# Antibody Fv variants against a PTS EIIB type-3 domain

A methionine at the end of a glycine-rich loop was the landmark of this site, with side chains from both antibody chains gathered around it. The target was a PTS EIIB type-3 domain-containing protein from Lactobacillales.

Target sequence: MKKALIICAGGMSSSVIAKKTTEYLQGKGQEIELDATSASQGATTIAKDEYDLYLVSPQTKMYFANLEKAANKTNKPIVNIPPQAYVPIPMGIEKMGKLVEENI

Starting Fv: VH: EVQLVQSGAEVKKPGASVKVSCKASGYTFGFDLDHWVRQAPGQGLEWIGYINPGYGYSTYRRKFQGRVTMTADTSTSTVYMELSSLRSEDTAVYYCARTENDTAYLAYWGQGTLVTVSS VL: DVQVTQSPSSLSASVGDRVTITCRSSQSLKSKNHVSSLSWYLHKPGKAPQLLIYEISNRASGVPDRFSGSGSGTDFTLTISSLQPEDFATYYCQQNYGGTITFGQGTKVEIK

Every structure and binding effect described here was predicted by computation, not measured. Numbering runs sequentially along each chain. Binder residues carry the label VH or VL, and unlabelled residues belong to the target.

In the starting model, Met12 lay among VH Leu33, VH Tyr50, VH Ala104, VL Asn96 and VL Ile101. Aromatic residues of CDR-H1 and CDR-H2 covered the stretch from Pro83 to Pro88, while CDR-L1 met the strand around Ala36. Each step mutated the running best, initially this starting design, and was compared with it.

1. The first step combined VH Y55D and VH N101L. The tyrosine, in CDR-H2, had rested against Pro83 and Val87, and the asparagine, in CDR-H3, against Gln59. The variant scored far below the starting design. No reliable pose emerged, so its contacts could not be read. A carboxylate would plausibly suit that nonpolar patch poorly, although either mutation could have been responsible.

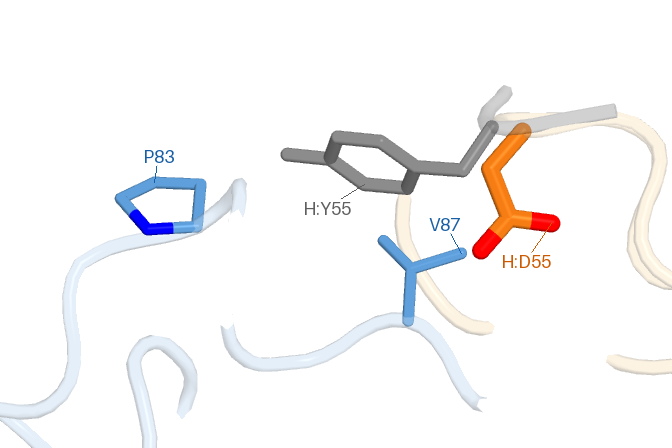
VH Y55D is shown beside Pro83 and Val87, with the old side chain gray, the new one orange and target residues blue. These views use one predicted model apiece and draw its polar contacts as dashes; the text goes by what most predictions agree on, which may be fewer bonds.

2. VH Y50R replaced a CDR-H2 neighbour of Met12, while VL V35L lengthened a CDR-L1 residue that touched Gly11, Ala36 and Thr37 and hydrogen-bonded through its backbone to Ser15. The modelled interface deteriorated. Arginine still met Met12, and leucine additionally reached Gly10 and Ser38, but the Ser15 bond vanished and VH Ala104 left Met12. Charge beside the methionine or extra bulk against the strand may have unsettled the fit.

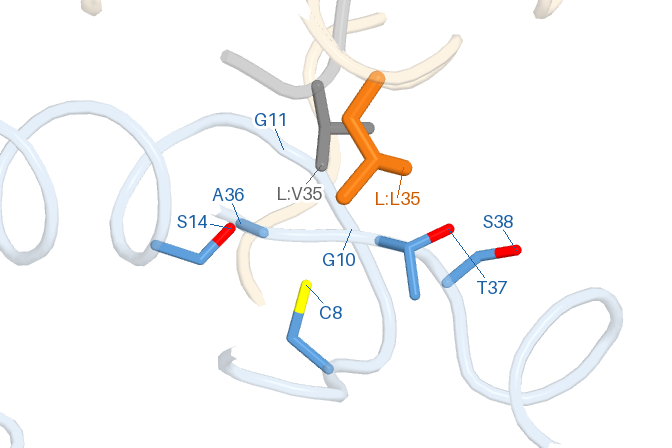
VL V35L is shown with Gly10, Gly11, Ala36, Thr37 and Ser38.

3. VH F31H came with VH A104R. The CDR-H1 phenylalanine had contacted Pro58, Gln59, Pro83 and Tyr86, and the CDR-H3 alanine had touched Met12. The calculation strongly disfavored the pair and could not place the antibody with confidence. Both mutations put polar groups at largely nonpolar contacts, a possible cause of the decline.

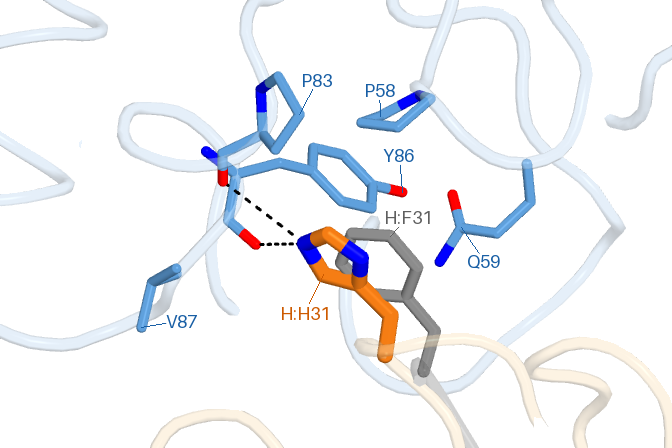
VH F31H is shown among Pro58, Gln59, Pro83 and Tyr86.

4. VL I101L exchanged a CDR-L3 side chain touching Met12 for its isomer. The result scored about level with the running best, which was retained. Leucine kept the Met12 contact, though VL His34 slipped off Ser15. This position apparently accepted either branching pattern.

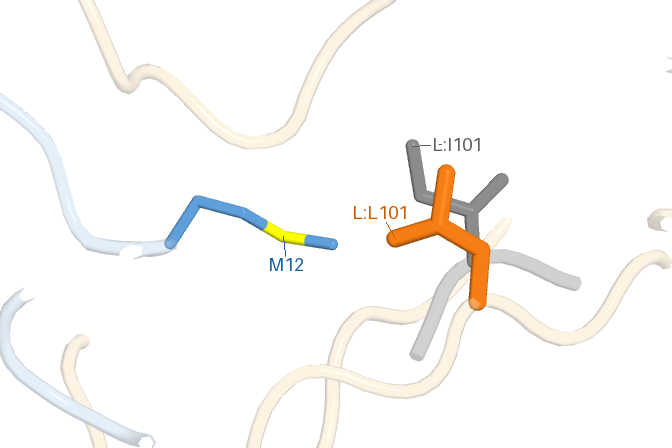
VL I101L is shown next to Met12.

5. VL N33Y was paired with VL G98L. The CDR-L1 asparagine had hydrogen-bonded to the Leu34 backbone, and the CDR-L3 glycine had only grazed Ser15 and Val16. This design was predicted to bind more tightly and became the running best. Tyrosine lay against Ala18, Lys19 and Thr22, its backbone bonding to Asp35, while leucine covered Ser15 and Lys19. Elsewhere, VL Lys32 reached Glu33 and VH Thr103 left Gly10. Broader coverage of the helix probably explained the pair's advantage.

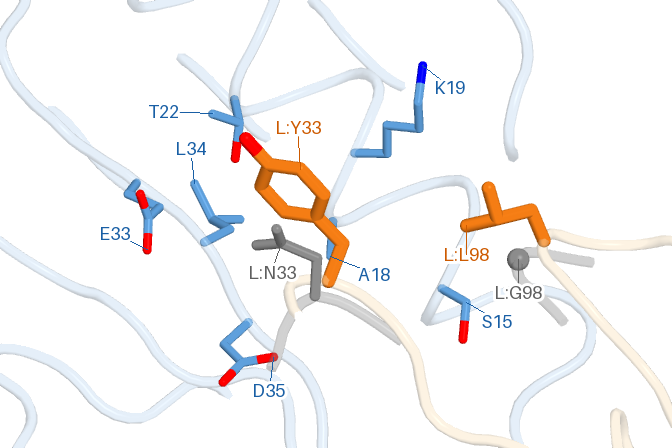
VL N33Y and VL G98L are shown with Ser15, Ala18, Lys19, Thr22 and Asp35.

6. VH D102F altered a CDR-H3 aspartate that hydrogen-bonded to Gln59, Tyr86 and the Ser13 backbone, and whose own backbone paired with that of Met12. The mutant scored below the running best. Phenylalanine merely leaned on Gln59, those bonds were gone, and VH Phe31 lost Tyr86. The likely lesson was that a nonpolar ring could not replace a compact hydrogen-bond acceptor here.

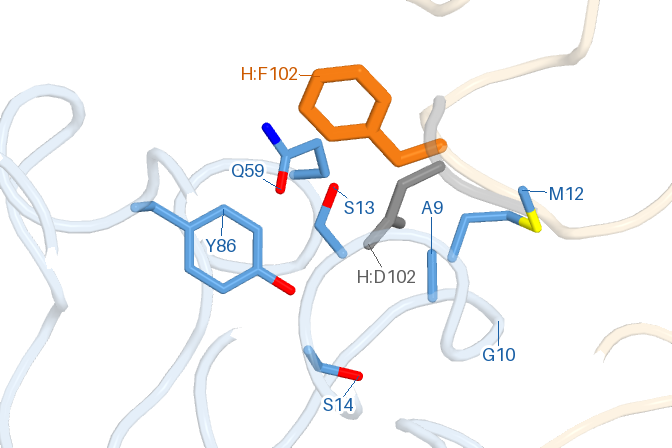
VH D102F is shown with Met12, Ser13, Gln59 and Tyr86.

7. VH Y55M and VH Y57W both lay in CDR-H2. The former tyrosine had touched Pro83 and Val87, while the latter had covered Val87 and Pro88 and hydrogen-bonded to Ser13. Weaker binding was predicted. Methionine kept only Pro83, tryptophan preserved the packing without the Ser13 bond, and VL Tyr33 lost its bond to Asp35. Hydrophobic character alone seemed insufficient to replace both tyrosines.

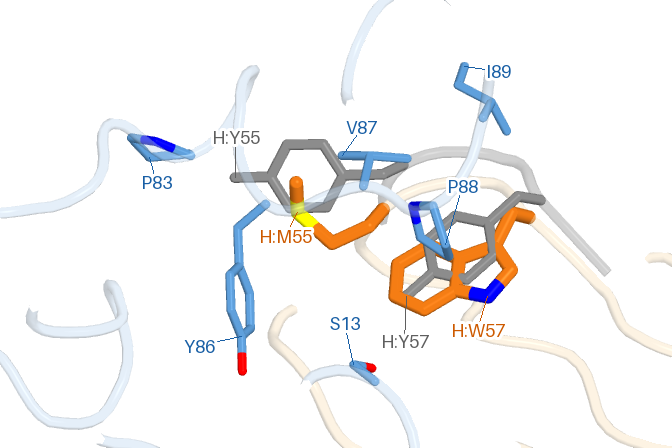
VH Y55M and VH Y57W are shown with Ser13, Pro83, Val87 and Pro88.

8. VL L98Q put an amide in place of the leucine lying on Ser15 and Lys19. The calculation disfavored it. Glutamine hydrogen-bonded to Lys19 but gave up the packing, and the backbone of VL Val35 lost its bond to Ser15. A surface hydrogen bond competes with water, so it probably repaid less than the leucine had provided.

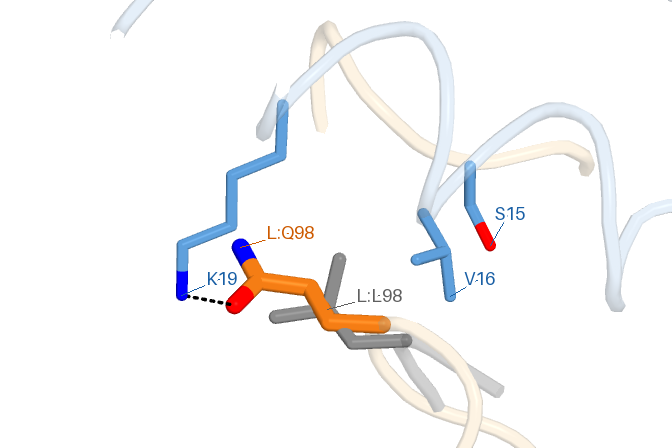
VL L98Q is shown beside Ser15, Val16 and Lys19.

9. VH Y50W enlarged a ring touching Met12, and VL H34T replaced a CDR-L1 histidine that only brushed Ser15 and Asp35. Together they scored below the running best. Tryptophan stayed on Met12 and threonine met Ser15, but VH Phe31 lost Pro83, and the bonds from VH Asp102 to Tyr86 and from VL Val35 to Ser15 disappeared. These scattered losses suggested a shift in how the antibody sat.

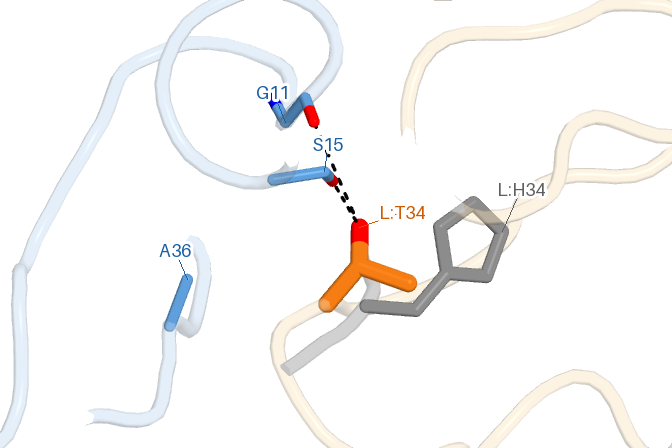
VL H34T is shown with Gly11, Ser15 and Ala36.

10. VH T103G removed a CDR-H3 side chain that rested on Ala9. The modelled interface improved, and the mutation was carried forward. Glycine itself scarcely met Gly11 and Met12, but VH Asp102 gained packing on Met12 and a further bond to its backbone, and VH Ala104 reached Gly11. Glycine's small size and flexibility probably let the loop settle closer. That apparently outweighed the loss of Gln59 contacts from VH Phe31 and VH Asp102, and of the bond between VH Tyr57 and Ser13.

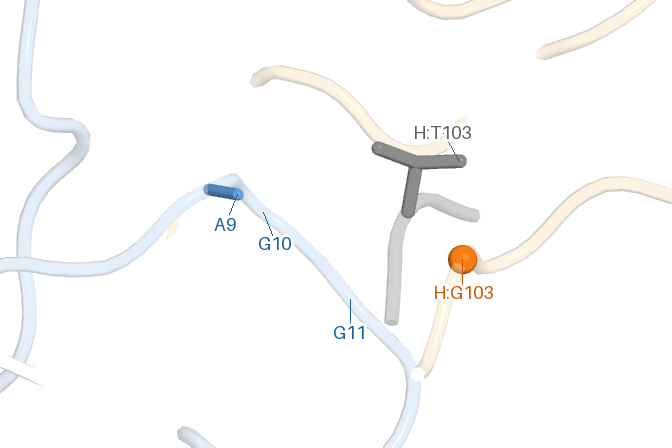
VH T103G is shown beside Ala9, Gly10 and Gly11.

11. VH Y57L accompanied VH D102H. The tyrosine had spanned Val87, Pro88 and Ile89, and the aspartate had packed against and hydrogen-bonded to Met12 and Ser13. The variant was predicted to bind much more weakly. Leucine missed Pro88. Histidine bonded to Ser13 and Gln59 and kept the backbone pairing with Met12, but the side-chain bonds to the target backbone were lost. VH Phe31 also traded Pro58, Pro83 and Tyr86 for Gln59, so the disturbance seemed to extend beyond the mutated sites.

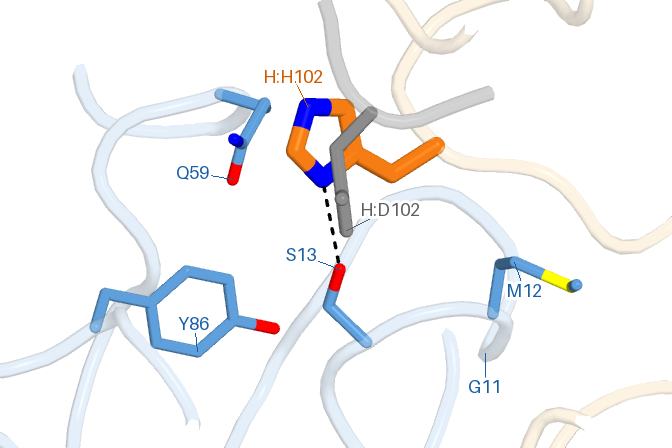
VH D102H is shown with Met12, Ser13, Gln59 and Tyr86.

12. VH F31M and VL Y33E each removed a ring. The phenylalanine had touched Pro58, Pro83 and Tyr86, while the tyrosine had covered Ser15, Ala18 and Lys19, with backbone bonds to Asp35 and Thr37. The modelled interface deteriorated. Methionine met Gln59 and Tyr86 but neither proline, and the new glutamate sat near the target's own Glu33. VH Asp102 also lost its bonds to Met12. Charge repulsion and reduced packing were both plausible causes.

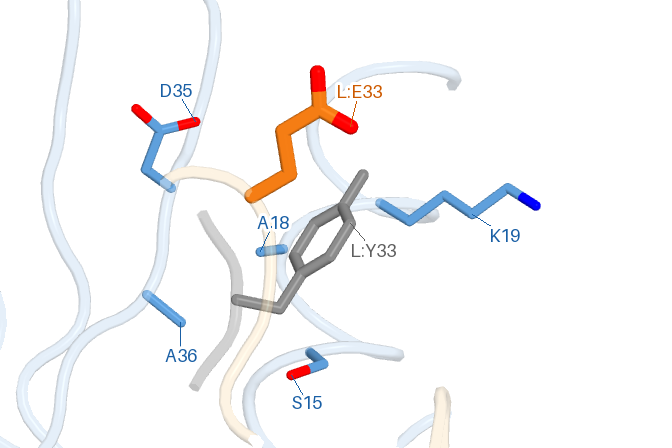
VL Y33E is shown with Ser15, Ala18, Lys19 and Asp35.

13. VL Y33F took the hydroxyl from the tyrosine on Ser15, Ala18 and Lys19, while VL G99Y added a ring where CDR-L3 had skimmed Met12, Ser15 and Val16. This combination scored far below the running best. Phenylalanine retained Ala18 and Lys19, and the new tyrosine touched Val16. However, VH Asp102 loosened its hold on Met12 and VH Ala104 left Gly11. The added bulk may have wedged CDR-H3 away, though the missing hydroxyl could also have mattered.

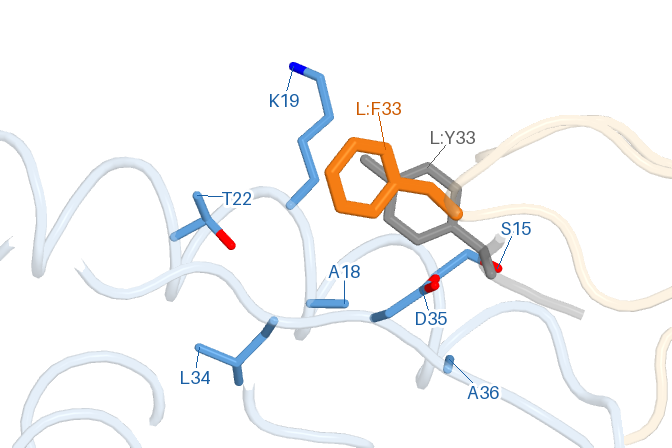
VL Y33F is shown with Ser15, Ala18, Lys19 and Thr22.

14. VH G30E in CDR-H1 and VH T99S in CDR-H3 changed residues that had made no consistent target contact. The calculation favored the pair, which joined the running best. Glutamate lay against Pro83, while serine still had no lasting partner. VL Tyr33 gained Leu34 and exchanged packing on Ser15 for a backbone bond to it. The added proline contact or a subtle reshaping of CDR-H3 could have helped, but their effects were not separated.

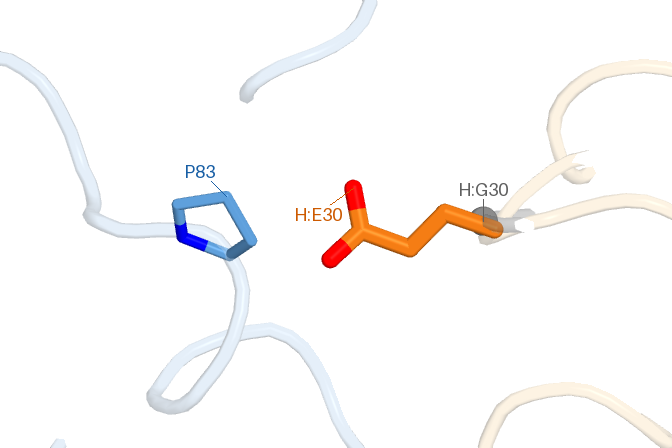
VH G30E is shown next to Pro83.

15. VH N101E was combined with VL Y33K. The asparagine had touched Gln59, and the tyrosine had contacted Ala18, Lys19 and Leu34, with backbone bonds to Ser15 and Asp35. Predicted binding was essentially unchanged, and the running best stood. Glutamate hardly reached Gln59, whereas lysine formed salt bridges with Glu33 and Asp35, close to the like-charged Lys3. VL Lys32 switched its salt bridge from Glu33 to Glu50. The new charge pairs may have roughly offset the lost packing.

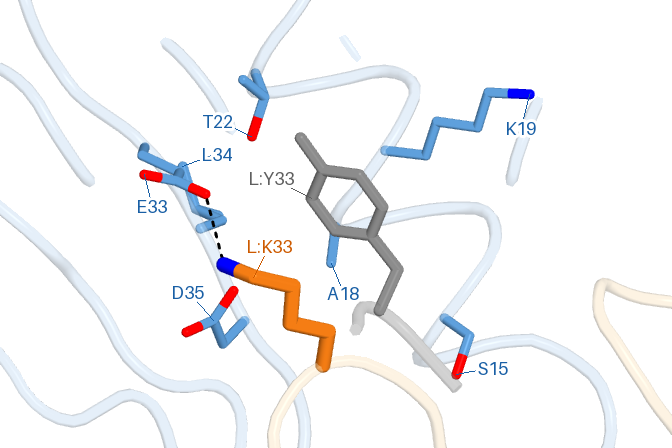
VL Y33K is shown with Ala18, Lys19, Glu33 and Asp35.

16. VH A104K placed a long, charged side chain where alanine had sat against Gly11 and Met12. The modelled interface deteriorated sharply. Lysine kept both contacts, added Gly10 and bonded to its backbone, while VL Val35 lost Gly10 and VL Tyr33 rearranged. The contacts alone did not explain so large a drop. A likely cost was stripping water from a charge in a cramped space.

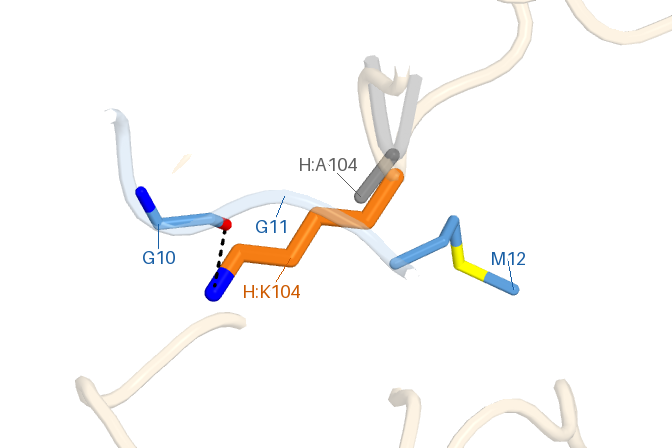
VH A104K is shown beside Gly10, Gly11 and Met12.

17. VH Y55A trimmed the ring resting on Val87, and VH G103K replaced the glycine that lay at the fringe of Met12. The design was predicted to bind more weakly. Alanine still touched Val87, and lysine reached Ala9, as threonine once had. Thinner coverage of Val87, reduced loop flexibility or both could have accounted for the result.

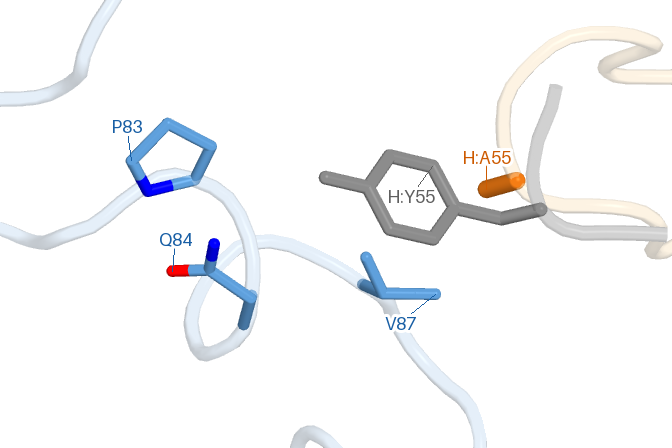
VH Y55A is shown with Pro83, Gln84 and Val87.

18. VH D102I was made with VL K32N. The aspartate had bonded to Met12 and Ser13 and touched Gln59, and the CDR-L1 lysine had formed a salt bridge with Glu33. The pair was strongly disfavored by the calculation. Isoleucine kept the backbone pairing with Met12 and lay against Met12, Ser13 and Tyr86, but its side chain could not hydrogen-bond. Asparagine only grazed Asp35 and Ala36, while VH Glu30 lost Pro83 and VH Phe31 lost Tyr86. Removing polar anchors from both chains was the probable cause.

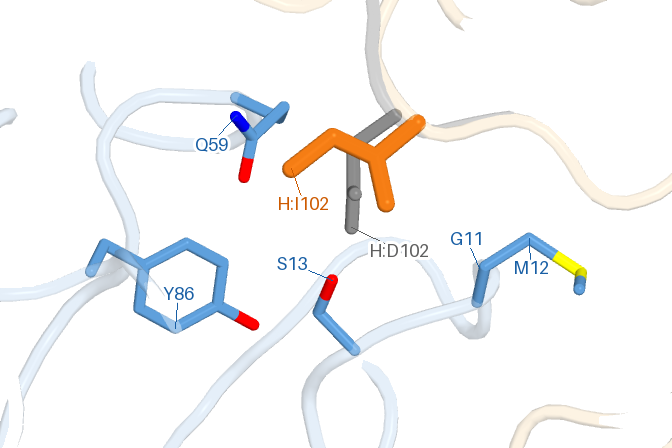
VH D102I is shown with Met12, Ser13, Gln59 and Tyr86.

The best design overall came from step 14 and scored far above the start. It carried VL N33Y, VL G98L, VH T103G, VH G30E and VH T99S.

Final Fv: VH: EVQLVQSGAEVKKPGASVKVSCKASGYTFEFDLDHWVRQAPGQGLEWIGYINPGYGYSTYRRKFQGRVTMTADTSTSTVYMELSSLRSEDTAVYYCARSENDGAYLAYWGQGTLVTVSS VL: DVQVTQSPSSLSASVGDRVTITCRSSQSLKSKYHVSSLSWYLHKPGKAPQLLIYEISNRASGVPDRFSGSGSGTDFTLTISSLQPEDFATYYCQQNYLGTITFGQGTKVEIK

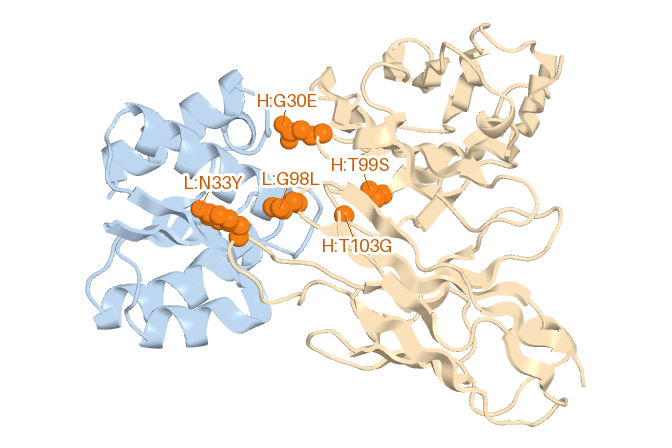
The final complex is shown with the target pale blue, the binder pale orange and side chains that differ from the start as orange spheres.

At the centre of this site, the predictions favored an uncharged enclosure for Met12, built from VH Leu33, VH Tyr50, VH Ala104, VL Asn96 and either isoleucine or leucine at VL 101. Beside it they favored a compact CDR-H3, with aspartate at VH 102 to bond to the backbone of Met12 and Ser13, glycine at VH 103 and alanine at VH 104. Single mutations supported each of these three choices.

On the flanks, the favored designs kept VH Phe31, VH Tyr55 and VH Tyr57 on the proline-rich surface, with VH Glu30 at its edge, although this evidence came from paired mutations. The helix carrying Ser15 and Lys19 suited leucine over glutamine at VL 98. Tyrosine at VL 33 covered the same helix, and lysine there appeared tolerable, pairing with the acidic strand that VL Lys32 otherwise engaged.

The calculations argued against long positive side chains around Met12 and against replacing VH Asp102 with a ring or a nonpolar group. Less certainly, they disfavored acids at VH 55 or VL 33 and bulk at VL 99. Overall, they favored a close fit to the Met12 loop over extra contacts that disturbed it.